Side-chain changes in a minibinder for a Bys1 family protein

A tryptophan lies on a β-strand of the target, a Bys1 family protein from Hypocreales, offering its broad indole ring among smaller threonines and asparagines. An 89-residue minibinder covers this site with its second and fourth helices and nearby loops. All structures and binding effects described here are computed rather than measured.

Target sequence: MVKVLDLVVLGSALSPLASAIGNARVVNNCPFSVTITPVGNGQQFPPHTIAQGGSYSEPFTSDSQSTGRDLKVTVTPGTPANSPHTVFGYTLAGGTIWYNLSDNGGGHPFQGHRLLQASGNPTCPRNDWPNGVQPSGNQVRNCESNDDVTLTLCA

Starting binder: DDDDNDSDLNDVPEQNEEDLKDVLLNEKLIEDLHEFFKGINVKKLPPEKRKLVRIIRKLVRKLRKTKDPKEARKIMMKIFYLLSKLFFQ

Here is the predicted structure of the unmutated complex.
Amino acid sequence: MVKVLDLVVLGSALSPLASAIGNARVVNNCPFSVTITPVGNGQQFPPHTIAQGGSYSEPFTSDSQSTGRDLKVTVTPGTPANSPHTVFGYTLAGGTIWYNLSDNGGGHPFQGHRLLQASGNPTCPRNDWPNGVQPSGNQVRNCESNDDVTLTLCA
Amino acid sequence: DDDDNDSDLNDVPEQNEEDLKDVLLNEKLIEDLHEFFKGINVKKLPPEKRKLVRIIRKLVRKLRKTKDPKEARKIMMKIFYLLSKLFFQ
Repeated sequence: MVKVLDLVVLGSALSPLASAIGNARVVNNCPFSVTITPVGNGQQFPPHTIAQGGSYSEPFTSDSQSTGRDLKVTVTPGTPANSPHTVFGYTLAGGTIWYNLSDNGGGHPFQGHRLLQASGNPTCPRNDWPNGVQPSGNQVRNCESNDDVTLTLCA
Repeated sequence: DDDDNDSDLNDVPEQNEEDLKDVLLNEKLIEDLHEFFKGINVKKLPPEKRKLVRIIRKLVRKLRKTKDPKEARKIMMKIFYLLSKLFFQ
């Protein structure tokens, strides 16, 4: 009668371990250094300075006390509080990654330089700022969370 | 949570439909939103984010029941507006 109950157990055991989580990445192609300051739910984490050709990466982060993470990008040596900045914001919601790019309140530190925020999945929508300044409209995008989302500075 | 007052839904500004073309919409996305917001402990959030979560939960429930594509698009635009307030700064 019930000959296939083992099938359910096998599926359950593999699903969480088979899921991969992508990374939020910042790649610096600019001829100057930049600093990435991660911020989550009002808490600021240690900054990371990357030179031309360098990159920063963190796995998409999720916890029940945070609605998301911001990667605030400044031209070195500036900090987000005292300097123009661009914000790569993201939220991990199960198998979906929500990402955003914003200059709101931060000036235009990359004016004249292309910014490209794109998923490793080419079918997912992107934020492409050819002049490094936030265009009108909503910049929130989404993709499956198993691919990286990369912000390329001076793309 | 048991917020029966749908008047909160009218507080969300109407959004430009052109913004929606840049966001992938599918049933997986809607179910991921549902599960994510179902799992949030609203008591740990500041009051303004708590209100946003309650409104989004209502909109996701409405979206899951909506068959008219134009109405579904309108609901999803409201969700995107609120997500921009909730997830990012």

The tryptophan is target W98, and binder L29, L33, L83 and F87 initially gather around it. Each design below makes one mutation in the incumbent, the best binder so far, beginning with the starting sequence.

1. Predicted affinity for the target is reduced after K28→Q. In helix 2 of the binder, K28 donates a hydrogen bond to the backbone of target G95. Glutamine is shorter and uncharged, and may be unable to keep that bond. This variant cannot be placed reliably on the target, however, so there are no new contacts against which to check the idea. K28 stays.

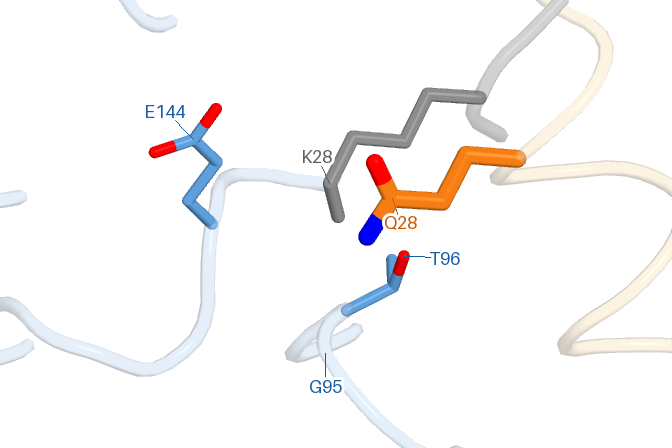
K28→Q beside target G95, T96 and E144, with the old side chain in gray, the new one in orange and target residues in blue. The close-ups each come from a single predicted structure, whose polar contacts are dashed; the description keeps to bonds found in a majority of the models.

2. F87→V yields a binder expected to grip the target about as firmly as the incumbent does. The phenylalanine, in helix 4, rests against target T91 and W98, whereas valine meets target G89 and Y90. The smaller hydrophobic group may make up for the lost contacts with these new ones. With no clear gain, F87 is retained.

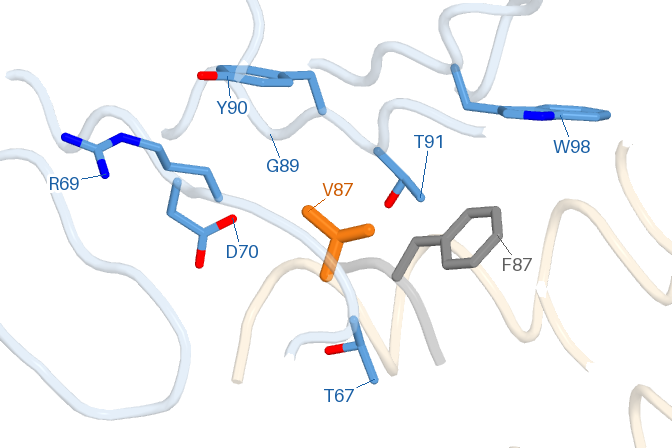
F87→V with target T67, R69, D70, G89, Y90, T91 and W98.

3. The modelled interface is plausibly more stable after L20→Y. Leucine in this binder loop has no lasting contact with the target, but tyrosine lies against target N138, probably helped by its longer reach and flat ring. Elsewhere, the backbone of binder F80 gains a hydrogen bond to that asparagine and binder F87 reaches target N100, while binder D22 leaves target R141. This design becomes the incumbent.

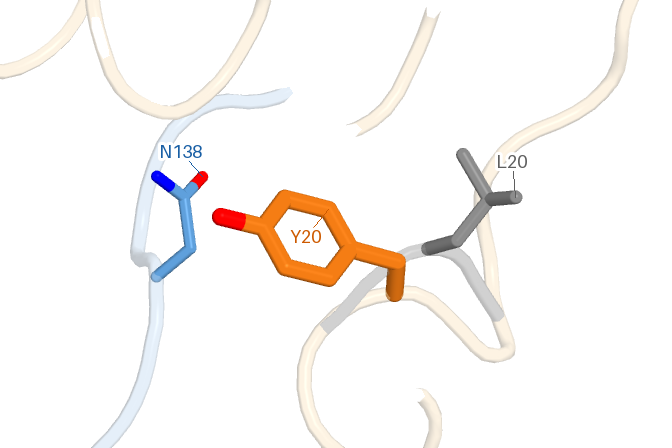
L20→Y next to target N138.

4. Computed affinity falls after L83→E. Leucine in helix 4 touches both W98 and V140 of the target, and glutamate keeps only the tryptophan contact. A carboxylate is costly to strip of water, so placing one against this nonpolar patch probably adds to the penalty of poorer packing. The incumbent keeps L83.

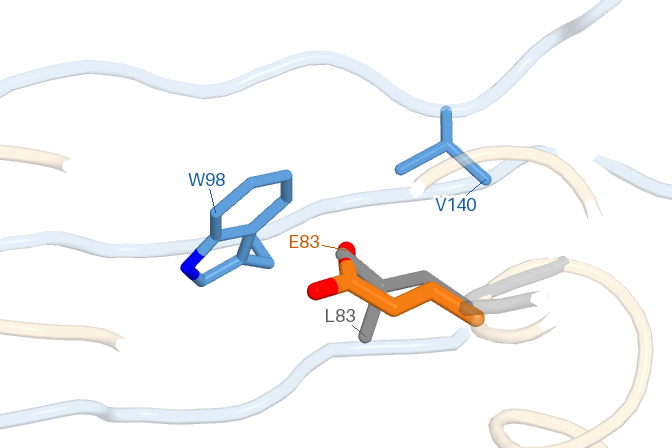
L83→E with target W98 and V140.

5. L33→M gives a binder predicted to hold the target about as tightly as the incumbent does. Either side chain extends from helix 2 to target W98, consistent with their similar size and hydrophobicity. Other contacts shift: binder F87 trades target N100 and V140 for T67, and binder F88 gains target G89. The changes appear to balance, and L33 remains.

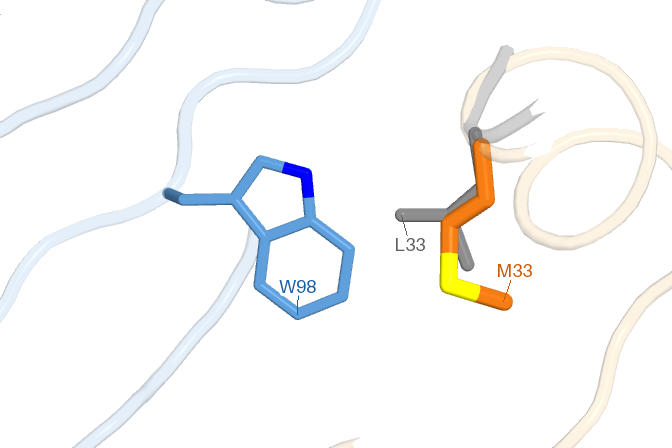
L33→M beside target W98.

6. After I40→F, the computed interface is plausibly as stable as before. Isoleucine in this binder loop only grazes target S64 and T67, while the larger ring settles against target S66 and T67. Binder F88 also gains contacts, but binder D32 loses its packing against target T96, and the backbone hydrogen bond between binder N41 and target S64 disappears. The extra local contact brings no net benefit, so the mutation is set aside.

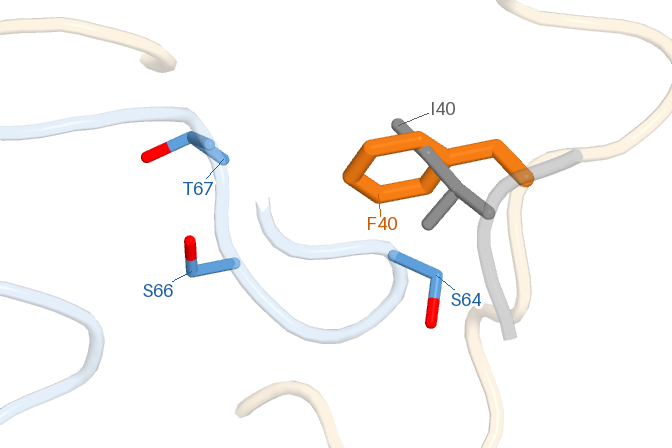
I40→F alongside target S64, S66 and T67.

7. Affinity is predicted to drop after F36→E. From helix 2, phenylalanine spans target strand residues T91 and A93, whereas glutamate reaches only A93. The methyl groups of threonine and alanine probably suit an aromatic ring better than a charged group. Binder F87 also loses its contacts with target N100 and V140. F36 is kept.

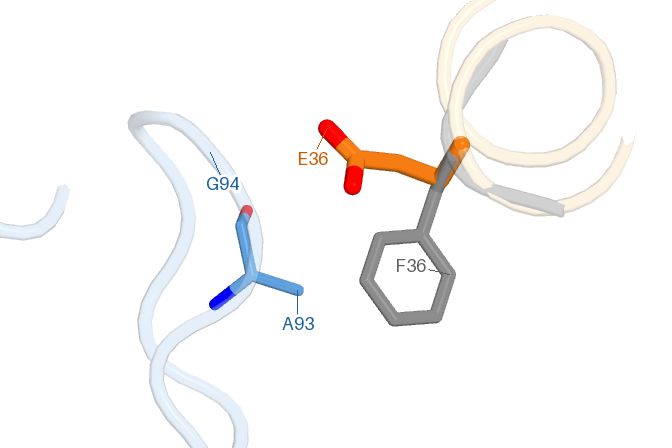
F36→E near target A93 and G94, with the old binder superimposed on the new pose.

8. D32→Y yields a binder expected to grip less firmly than the incumbent. This helix 2 aspartate fits against target G95 and T96 and forms hydrogen bonds to both the backbone and the side chain of T96. Tyrosine still touches the threonine but makes neither bond, suggesting that a compact acceptor matters more here than added surface. A new salt bridge between binder D22 and target R141 evidently does not compensate, and D32 stays.

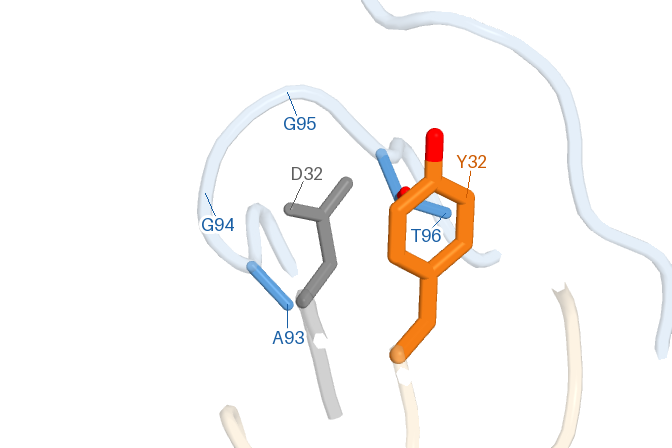
D32→Y with target A93, G94, G95 and T96.

9. The predicted interface is plausibly less stable after F87→K. In the incumbent, this helix 4 ring contacts target T91, W98, N100 and V140, while lysine merely brushes target D70. Valine is tolerated at this position in design 2, so the likely problem is a charged side chain that leaves the hydrophobic packing unreplaced. The incumbent is unchanged.

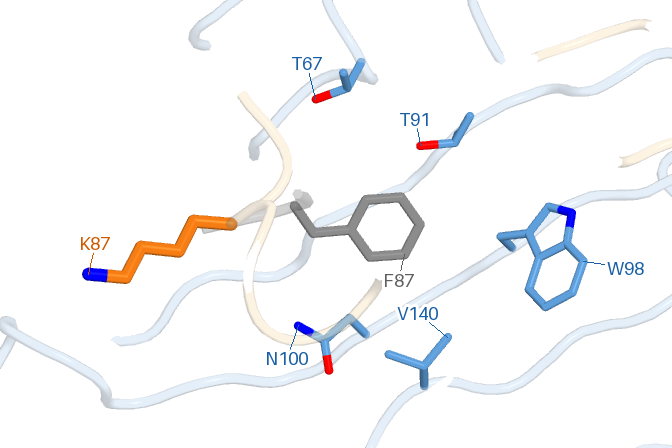
F87→K among target T67, T91, W98, N100 and V140.

10. Predicted affinity is greatly improved after L29→I. Both isomers sit in helix 2 against the same target residues, T96, W98 and N142. The contact gained lies elsewhere, in a hydrogen bond from the backbone of binder L24 to target N142. Branching closer to the main chain may help the neighbouring loop settle, although the contacts alone do not explain so large an effect. I29 joins Y20 in the incumbent.

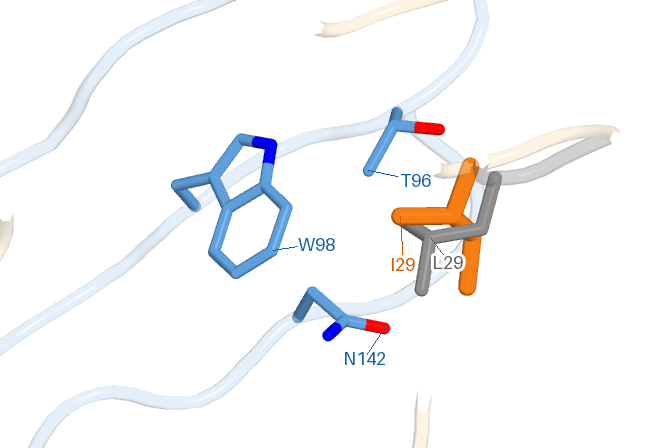
L29→I with target T96, W98 and N142.

11. S84→Y produces a binder with a weaker computed hold than the incumbent's. The helix 4 serine makes only glancing contact with target N100, N138 and V140. Tyrosine presses against V140, but binder D19 and F80 lose their backbone hydrogen bonds to target N138, and D19 also parts from target G137. The bulky ring may disturb the fit along this target loop, outweighing the contacts gained elsewhere. S84 is retained.

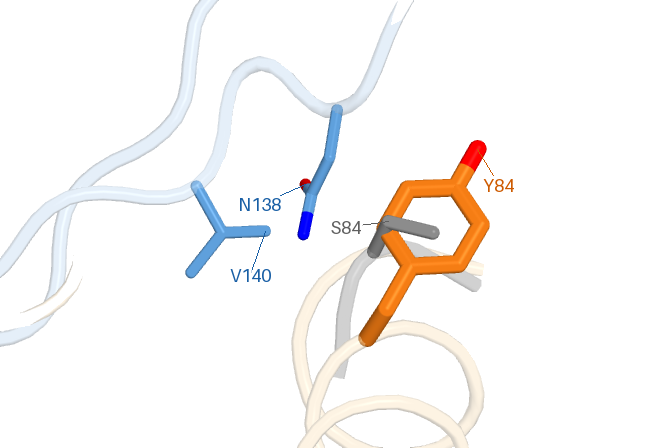
S84→Y beside target N138 and V140.

12. The modelled interface is plausibly far more stable after F80→V. Valine preserves the contacts that this helix 4 position makes with target W98 and V140, although the backbone hydrogen bond to target N138 is lost. Meanwhile, binder D22 comes against target P125 and R141, and binder V23 reaches target W98. A smaller side chain may leave room for that binder loop to approach, at the price of some other contacts. V80 is carried forward with Y20 and I29.

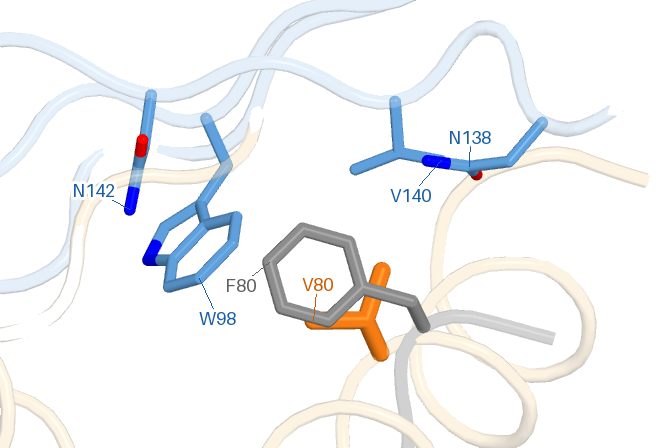
F80→V with target W98, N138, V140 and N142.

13. Computed affinity is essentially unchanged after D22→I. Aspartate in this binder loop lies against target P125 and R141, and isoleucine against target N138 and R141. Binder V23 and L24 pick up contacts, but L24 loses its packing against target N142 and binder Y20 leaves target N138. The loop seems to exchange one fit for another of similar value, and D22 remains.

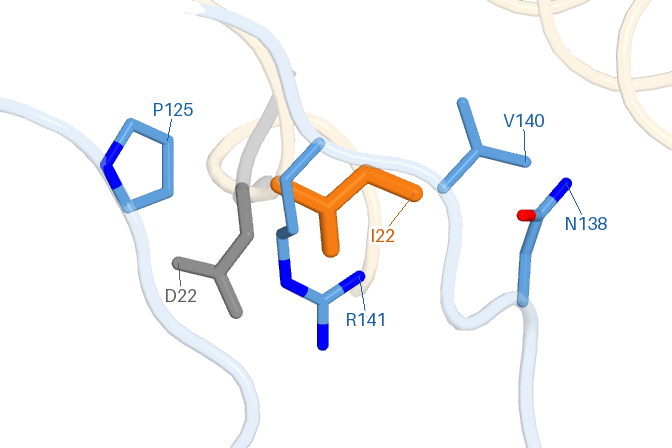
D22→I near target P125, N138, V140 and R141.

14. V80→W yields a binder predicted to grip less firmly than the incumbent. Valine in helix 4 touches target W98 and V140. Tryptophan contacts target N138 and V140, with hydrogen bonds to both, but gives up W98, and binder D22 separates from target P125. Both aromatic residues tried here fare worse than valine, which suggests that a compact fit outweighs extra hydrogen bonding. V80 stays.

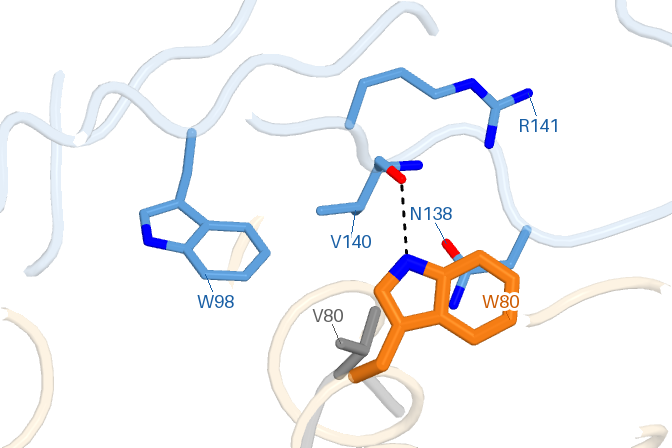
V80→W with target W98, N138, V140 and R141.

15. After F88→Y, the predicted interface is plausibly about as stable as before. Phenylalanine in the binder's terminal loop lies across target G89, Y90, W98, Y99, N100 and V140. Tyrosine instead rests against target V87 and S102 and forms hydrogen bonds with target N100 and S102. These polar interactions may repay the loss of broader packing, but the incumbent keeps F88.

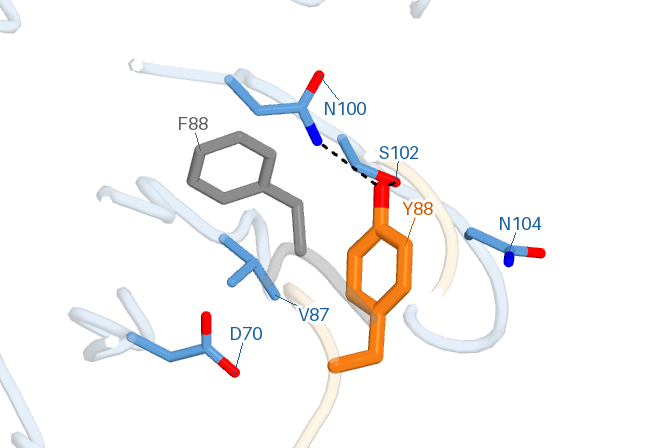
F88→Y near target D70, V87, N100, S102 and N104, with the old binder superimposed on the new pose.

16. Expected affinity stays about the same after I40→V. In the incumbent, this loop isoleucine has no persistent target contact. Valine touches target S66, while binder K44 loses its contact with target Q65. As with phenylalanine in design 6, a new contact along this target loop appears to add little, and I40 is kept.

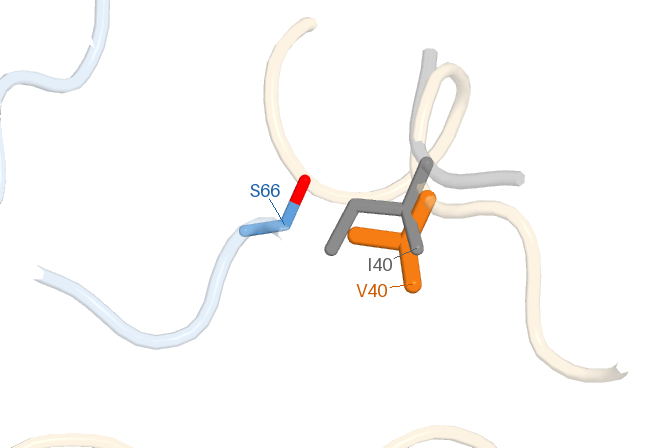
I40→V beside target S66.

The best binder overall is design 12, which carries L20→Y/L29→I/F80→V. Its interface is modelled with confidence, and its predicted binding is far better than that of the starting sequence.

Final binder: DDDDNDSDLNDVPEQNEEDYKDVLLNEKIIEDLHEFFKGINVKKLPPEKRKLVRIIRKLVRKLRKTKDPKEARKIMMKIVYLLSKLFFQ

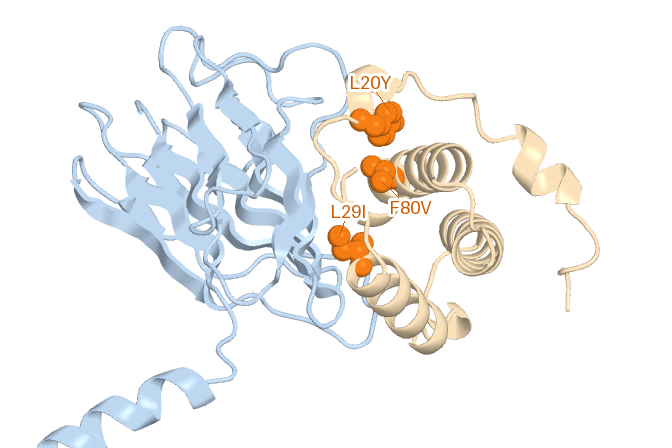
The whole final complex, with the target in pale blue, the binder in pale orange and the side chains that differ from the start as orange spheres.

The predictions favor a closely fitted hydrophobic surface over target W98 and V140, extending to target T91 and A93. On the binder, this means β-branched I29 and V80, leucine at 83, phenylalanine at 36, and leucine or methionine at 33. Binder position 87 suits a nonpolar residue, with valine matching phenylalanine in the starting background, and position 88 accepts phenylalanine or tyrosine.

Around this core, the predictions favor binder K28 and D32 for hydrogen bonding to target G95 and T96, binder Y20 against target N138, and a loop that presents the backbone of binder L24 to target N142. Binder positions 22 and 40 tolerate the replacements tried without benefiting from them. The changes to avoid in the binder are glutamate at 36 or 83, lysine at 87, bulky aromatic rings at 80 or 84, and mutations that sacrifice the hydrogen bonds at 28 or 32.